Substitutions in a minibinder against a bacterial anti-sigma factor antagonist

The target, a bacterial anti-sigma factor antagonist, has the sequence: MQTLLIRPRKTQLETTAILQPQGSLTNNSVTWFIHQVNAAVMSEKHFSVVIDMNQVDSIDSAGLMAIVNAMKLAQRANKRFCLCSVPRSVSMILELTQLDGVLEIFESISELDSIFEIAA

The starting design is a minibinder of 93 residues: SKKEKEEELAKKAQEKLKEFLEKLQKEGVKDKKELREKVLKFIEENGWIDLLLEAVSNQKVNETFEGPGGEIFSFTDLVKAIIIAANYLAENN

Computed backbone of the complex, before any changes:
């Protein structure tokens, strides 16, 4: 039995897929994001998926659906799914939908080690 | 027709939200925290949060839903209304 968690910071980063969509997550631009997320969630190389939203300008219903579907896909695959660096416009949408209560969100990618640390 | 009914449903929540926002503007609500709280309360009182969370949980996002006043909403219409509200709050915050 391997105890992968004994070296959590390096191992968690190597087993984490980090996706950084750019621009708009809208009906015209979300297809690439969907394909990348599905590939990352279904890959046996990753146990967690992080979406770094630092360069996302806007989101519409298609973008929100893509995030929700990615979360549900990761849940079915027993993988952790997180957002970070969520811009204020998107954060407001998550608050109004209360999806910020079911999505794991942290401030920046630099917090990855502390976020993925095993809590007692 | 089914297509015409679905198009009407796709606008219902957006129209209801826009009417509410116009009411807030006429009332002269200027405090940013108060404005946010009123918009959140409106969304919660219309049952939209429960409908959205149920659709997400059950993977029935292409379904229609009945609100507490008997209104019929689509998931897409609810999300579009939420985005309108978020943009409104961001512009006034």
């Amino acid at each position: 039995m391997q105890t992968l968690l004994i070296r959590p910071r390096k191992t968690q980063l190597e087993t984490t897929a980090i996706l950084q969509p750019q621009g708009s997550l809208t009906n015209n631009s979300v297809t690439w994001f969907i394909h990348q997320v599905n590939a990352a969630v279904m890959s046996e190389k990753h146990f967690s998926v992080v979406i770094d939203m630092n360069q996302v300008d806007s989101i519409d219903s298609a973008g929100l659906m893509a995030i929700v579907n990615a979360m549900k896909l990761a849940q079915r695959a027993n993988k952790r799914f997180c957002l970070c660096s969520v811009p204020r416009s998107v954060s407001m949408i998550l608050e109004l939908t209360q999806l910020d209560g079911v999505l794991e969100i942290f401030e920046s990618i630099s917090e990855l080690d502390s976020i993925f640390e095993i809590a007692a | 027709s089914k297509k015409e009914k679905e198009e009407e449903l796709a606008k219902k929540a957006q129209e209801k939200l826009k009417e509410f926002l116009e009411k807030l503007q006429k009332e002269g609500v200027k405090d940013k925290k108060e404005l946010r709280e009123k918009v959140l309360k409106f969304i919660e009182e219309n049952g939209w949060i429960d409908l959205l969370l149920e659709a997400v949980s059950n993977q029935k996002v292409n379904e229609t839903f009945e609100g507490p006043g008997g209104e019929i909403f689509s998931f897409t219409d609810l999300v579009k209304a939420i985005i309108i509200a978020a943009n409104y709050l961001a512009e006034n915050n």

The site is largely helical. One stretch of the target supplies D60, S61, L64, M65, V68 and K72, and another supplies M92, I93, E95, L96, T97 and Q98. The binder meets them with helices 2, 3 and 4 and a loop, mostly through nonpolar side chains. Each step modifies the baseline, the best design so far. All structures and outcomes are computed, so experiments could show something different.

The first step pairs L17I with Q25E, which appears in the model to boost binding. Both lie in binder helix 1, and neither has a stable contact with the target before or after, so the contacts leave the gain unexplained. Both enter the baseline.

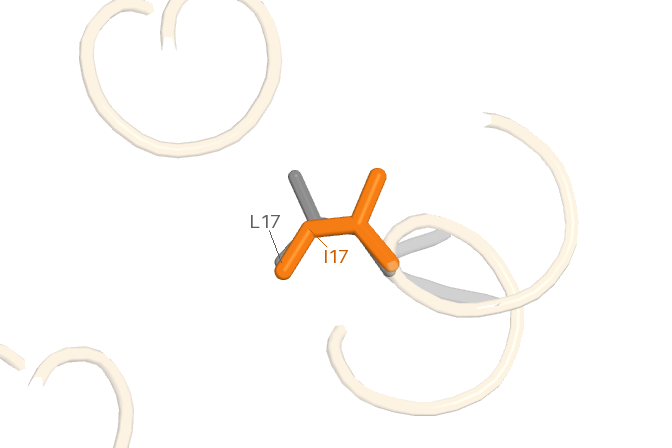
L17I, with no target residue near enough to draw; close-ups show the old side chain in gray, the new in orange and target residues in blue. These views use one predicted model apiece and draw its polar contacts as dashes; a bond that most other predictions lack is treated as absent in the text.

With I49L, the binder seems from the prediction to hold the target less strongly than the baseline. I49, in helix 3, rests against target T97 and Q98, whereas the leucine variant cannot be placed reliably. The two side chains are equal in size, which suggests that the position of the branch matters. I49 stays.

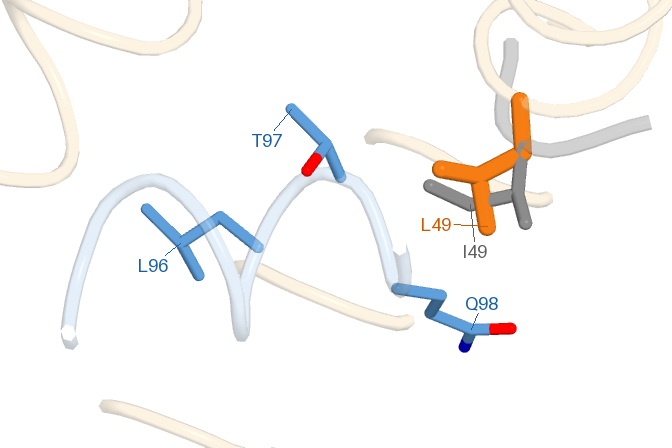
I49L beside target L96, T97 and Q98.

According to the prediction, the I82M variant binds worse than the baseline. In helix 4, I82 lies against target L96 and T97, but methionine keeps only T97. Binder I43 also loses L96, and binder R36 comes close to the similarly charged target R88. A flexible, unbranched chain may support this nonpolar cluster less well, and it is not kept.

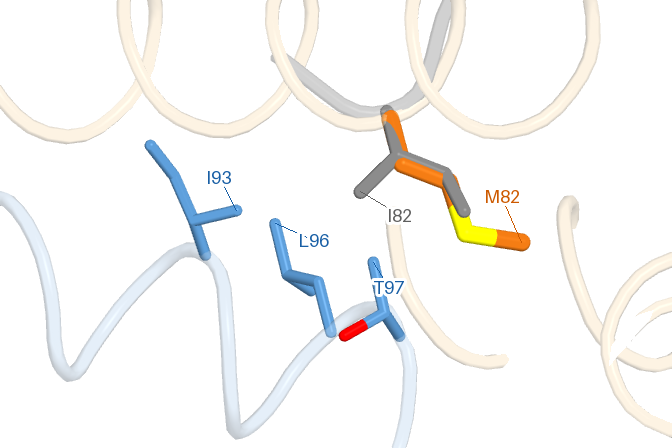
I82M with target I93, L96 and T97.

In the E44Y variant, the computed association is weaker than in the baseline. Binder E44, in helix 2, hydrogen-bonds to target Q98. Tyrosine also makes a hydrogen bond and adds packing against Q98, so the contacts do not account for the decline. The glutamate remains.

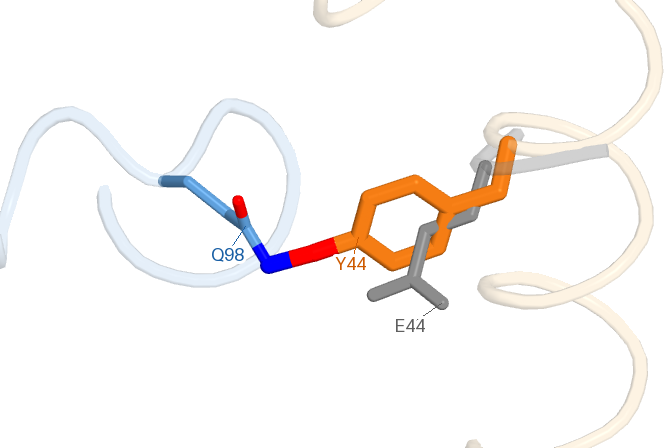
E44Y next to target Q98.

I83Y appears to compromise predicted binding severely. I83, in helix 4, fits against target D60 and I93, and with tyrosine the model finds no dependable arrangement. The ring is plausibly too bulky for this space, and the substitution is dropped.

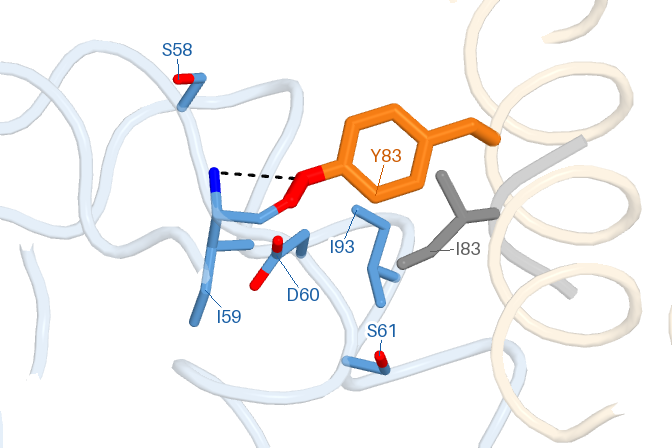
I83Y among target S58, I59, D60, S61 and I93.

The V61F variant is expected to bind more strongly than the baseline. Valine in this binder loop touches target M65, while phenylalanine reaches V68 as well. Binder Q59 gains a hydrogen bond to target N69, although binder V56 loses its backbone hydrogen bond to target K72. Wider coverage of the nonpolar helix face probably helps, and F61 is carried forward.

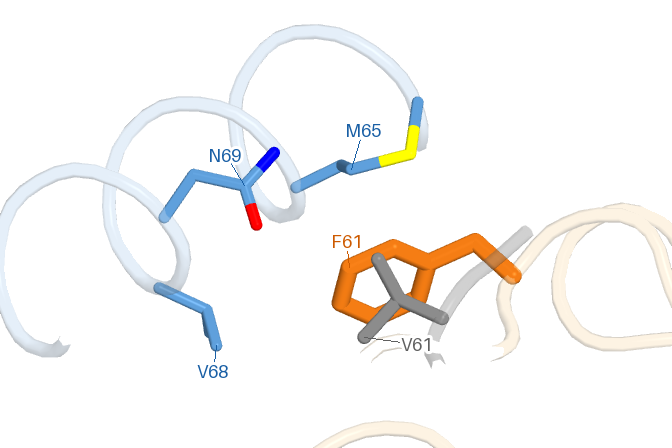
V61F with target M65, V68 and N69.

The prediction has the Q59E and I83L variant binding far worse than the baseline. Binder Q59, in the loop, had hydrogen-bonded to target N69 and leaned on K72, while I83 had met D60 and I93. No reliable complex emerges. Either the new charge or the altered branching could be responsible, and neither is retained.

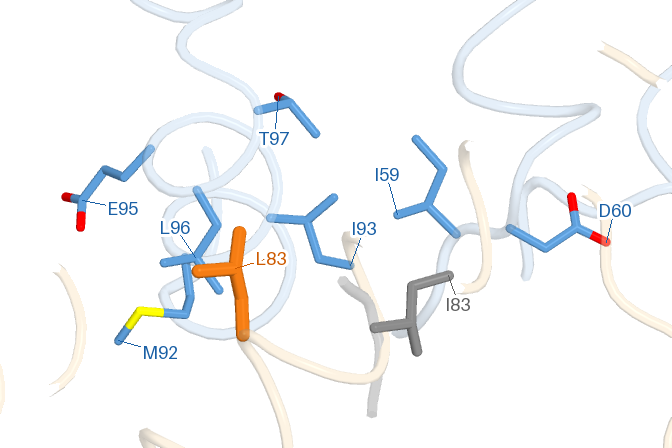
I83L laid onto the earlier design's pose, with target I59, D60, M92, I93 and E95 through T97.

For I43L, the modelled interaction is weaker than in the baseline. Both side chains contact target L96 from helix 2, so any difference presumably lies in finer details of fit. Isoleucine is kept.

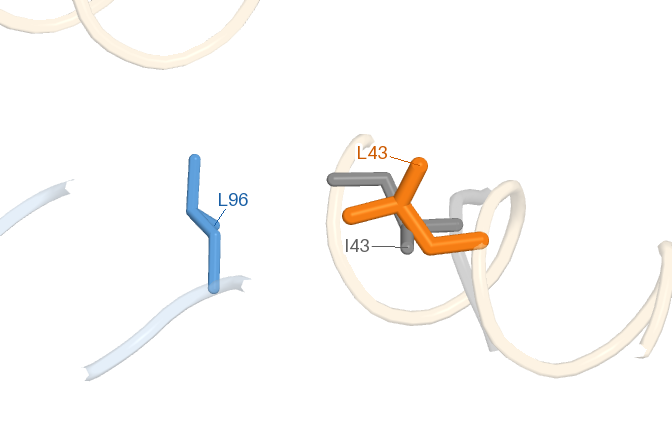
I43L against target L96.

Together, I82L and A85I appear to cut predicted binding sharply. In helix 4, I82 had covered target L96 and T97, and A85 had only grazed L96. The variant has no trustworthy placement. Reshaping one side chain while enlarging its neighbor may crowd L96, though their effects cannot be separated. Both are discarded.

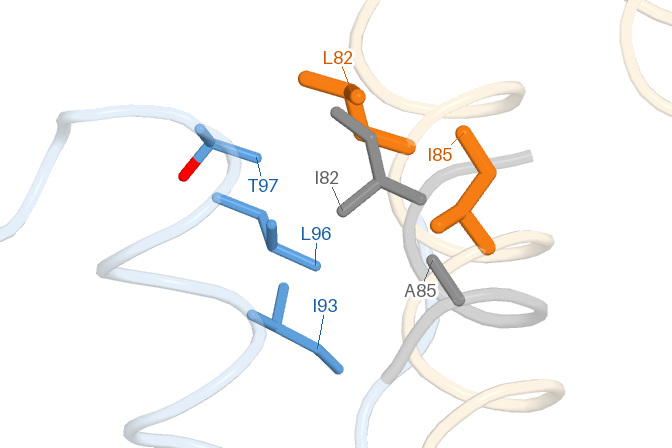
I82L and A85I near target I93, L96 and T97.

It seems from the model that the I43F variant binds much less strongly than the baseline. Phenylalanine still touches target L96, as isoleucine and leucine do. Since both replacements fall short, the position seems to need isoleucine's compact, beta-branched shape, with the ring fitting least well. The baseline is unchanged.

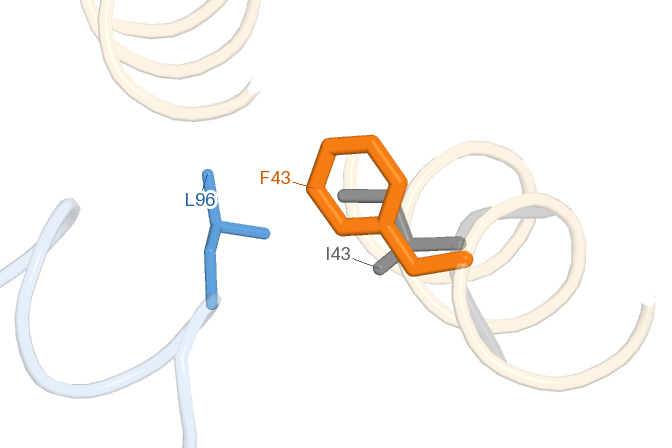
I43F against target L96.

According to the prediction, the variant with Q59G and E63Q binds better than the baseline. In the binder loop, glycine gives up the hydrogen bond to target N69 and only brushes K72, while position 63 has no lasting contact in either form. Binder V56, however, regains its backbone hydrogen bond to K72. Glycine may let the backbone settle, but the credit belongs to the pair, and both are adopted.

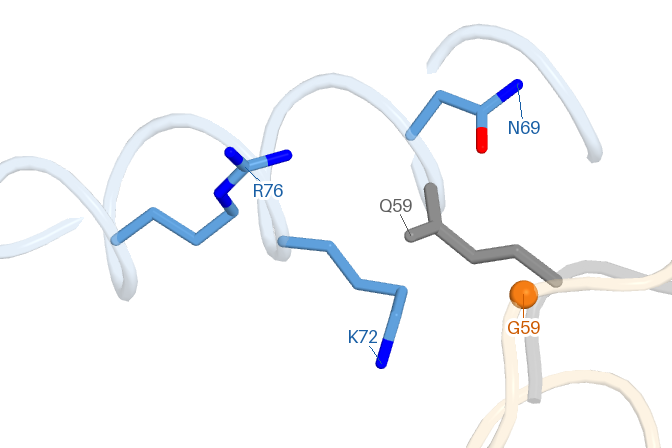
Q59G with target N69, K72 and R76.

In the G67L variant, predicted binding is much stronger than in the baseline. Position 67, in the binder's first strand, makes no persistent target contact as either residue, but binder F75 now reaches target L99. Leucine generally suits a strand better than glycine and may steady the structure around F75, an indirect explanation that remains an inference. L67 joins the baseline.

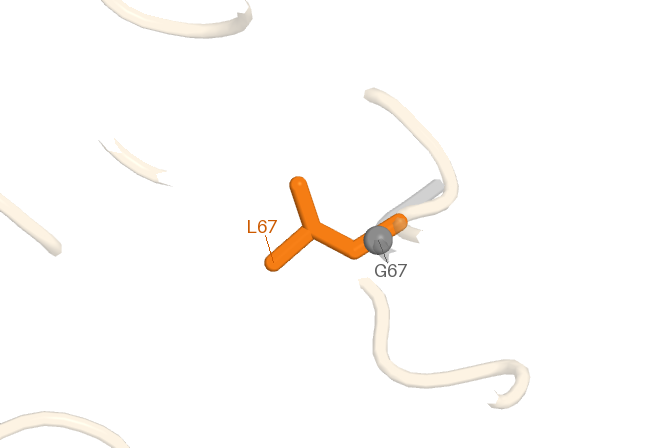
G67L, with no target residue near enough to draw.

A86E appears to do great harm to modelled binding. A86, in helix 4, sits against target M92 and I93. Glutamate keeps these and adds S89, but binder V39 loses target L96 and binder F75 loses target L99. A longer, charged side chain on this nonpolar patch is probably costly to bury and may shift the binder. Alanine stays.

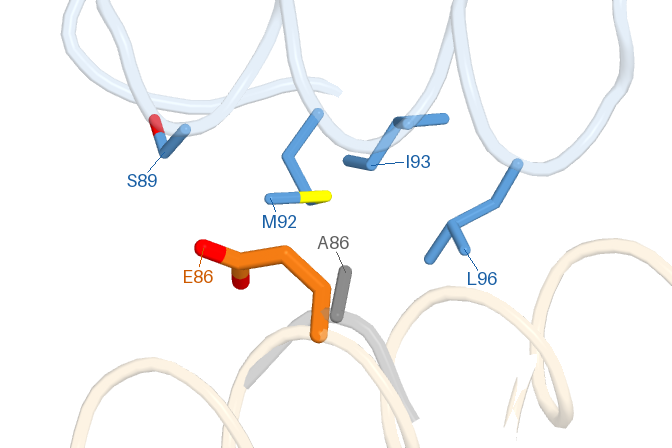
A86E with target S89, M92, I93 and L96.

The variant combining G59R and K80Q is expected to bind far less strongly than the baseline. Before the change, loop residue G59 lightly touches target K72, and K80 in helix 4 lightly touches target S61. Afterward, the placement is uncertain. Arginine could be repelled by target K72 and R76, but K80Q may also contribute. Neither is kept.

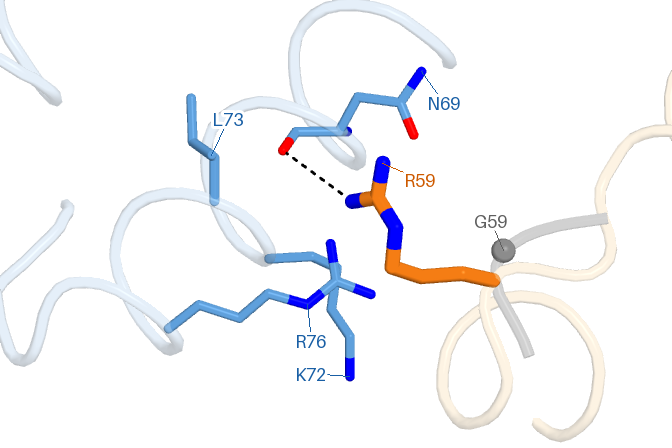
G59R near target N69, K72, L73 and R76.

By the prediction, the N93V variant binds about as well as the baseline. This terminal binder residue forms no stable contact as asparagine or valine, consistent with a neutral result. N93 remains.

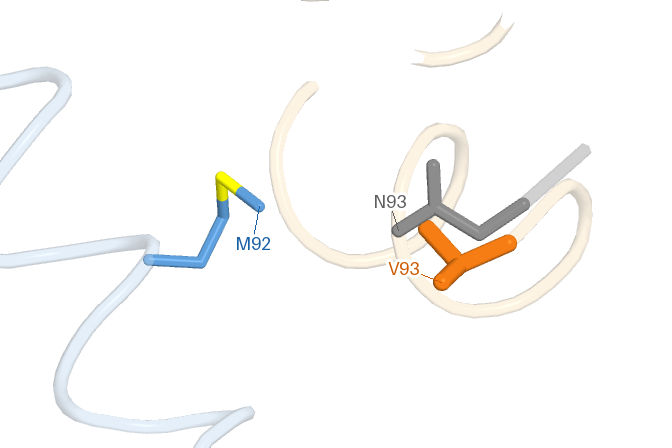
N93V near target M92.

With R36K and F61P, the computed interaction is about as strong as in the baseline. In helix 2, lysine preserves arginine's salt bridge to target E95 and its contact with M92, and also packs against E95. Proline in the loop keeps target M65 but gives up V68 and N69. Binder F75 and T76 gain contact with target S61, T76 through a hydrogen bond too, while binder I83 loses target D60. Gains and losses may cancel, and the pair is not adopted.

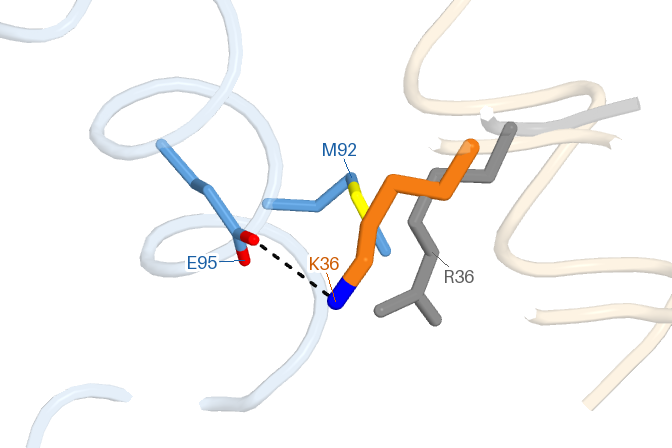
R36K with target M92 and E95.

R36I with V56A appears to weaken predicted binding greatly. Isoleucine cannot form the salt bridge that R36 made with target E95. In helix 3, V56 had packed against target V68 and bonded through its backbone to K72, and alanine offers less nonpolar surface. The model yields no credible complex, and either loss could be the cause. Both are rejected.

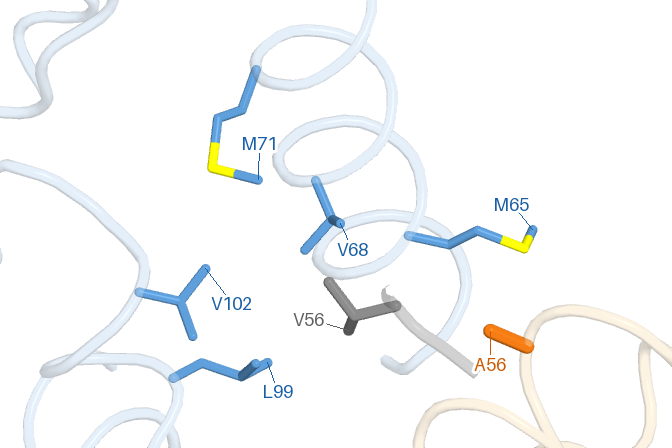
V56A laid onto the earlier design's pose, with target M65, V68, M71, L99 and V102.

It seems from the model that the I49D and K80V variant binds much less strongly than the baseline, and it has no settled position on the target. Aspartate puts a charge where I49 rested on target T97 and Q98, while valine removes one that lay at the edge of target S61. The earlier leucine result makes position 49 a suspect, but K80 has never been changed alone. Neither is carried forward.

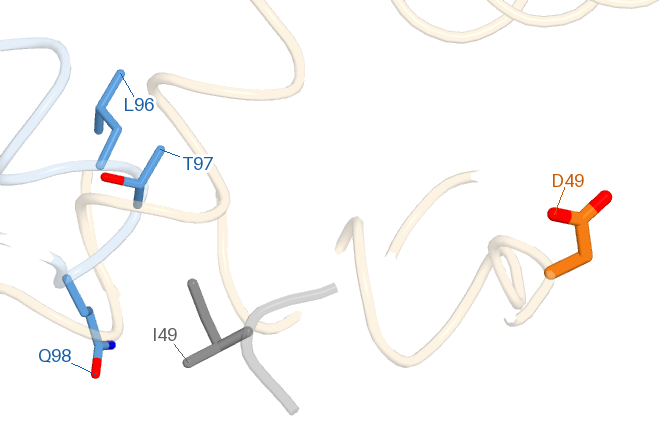
I49D laid onto the earlier design's pose, with target L96, T97 and Q98.

The best design overall carries L17I, Q25E, Q59G, V61F, E63Q and G67L. It is predicted to bind far better than the start, with a confidently modelled interface, and its sequence is: SKKEKEEELAKKAQEKIKEFLEKLEKEGVKDKKELREKVLKFIEENGWIDLLLEAVSNGKFNQTFELPGGEIFSFTDLVKAIIIAANYLAENN

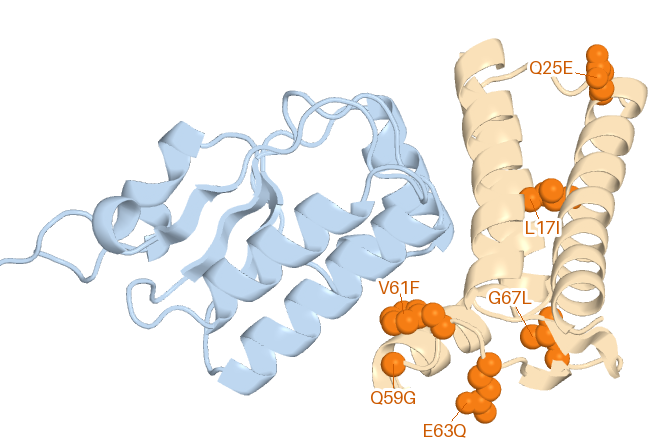
The final complex, with the target in pale blue, the binder in pale orange and side chains that differ from the start as orange spheres.

The predictions favor a closely fitted nonpolar surface around target I93, L96 and T97. Binder V39, L40, I43, I82 and L89 surround L96, I49 and L52 meet T97, and I83 and A86 cover I93. Isoleucine is preferred at 43, 49 and 82, where even similarly sized replacements fare worse, and no variant altering I83 matches it. Position 86 favors small, uncharged alanine over glutamate. At the rim, a positive side chain at 36 pairs with target E95, with lysine apparently able to stand in for arginine.

On the target's other stretch, the predictions favor phenylalanine over valine at binder 61, across M65 and V68, although proline is tolerated alongside R36K. Binder V56, F75 and V79 add nonpolar cover, and the backbone at 56 and 57 hydrogen-bonds to target K72. Glycine at 59, introduced with Q63, and leucine at 67 are favored despite little or no direct contact. The changes to avoid are aromatic rings at 43, 44 and 83, an acid at 86 and, less certainly because they came in pairs, a charge at 49 or 59 and the loss of one at 36.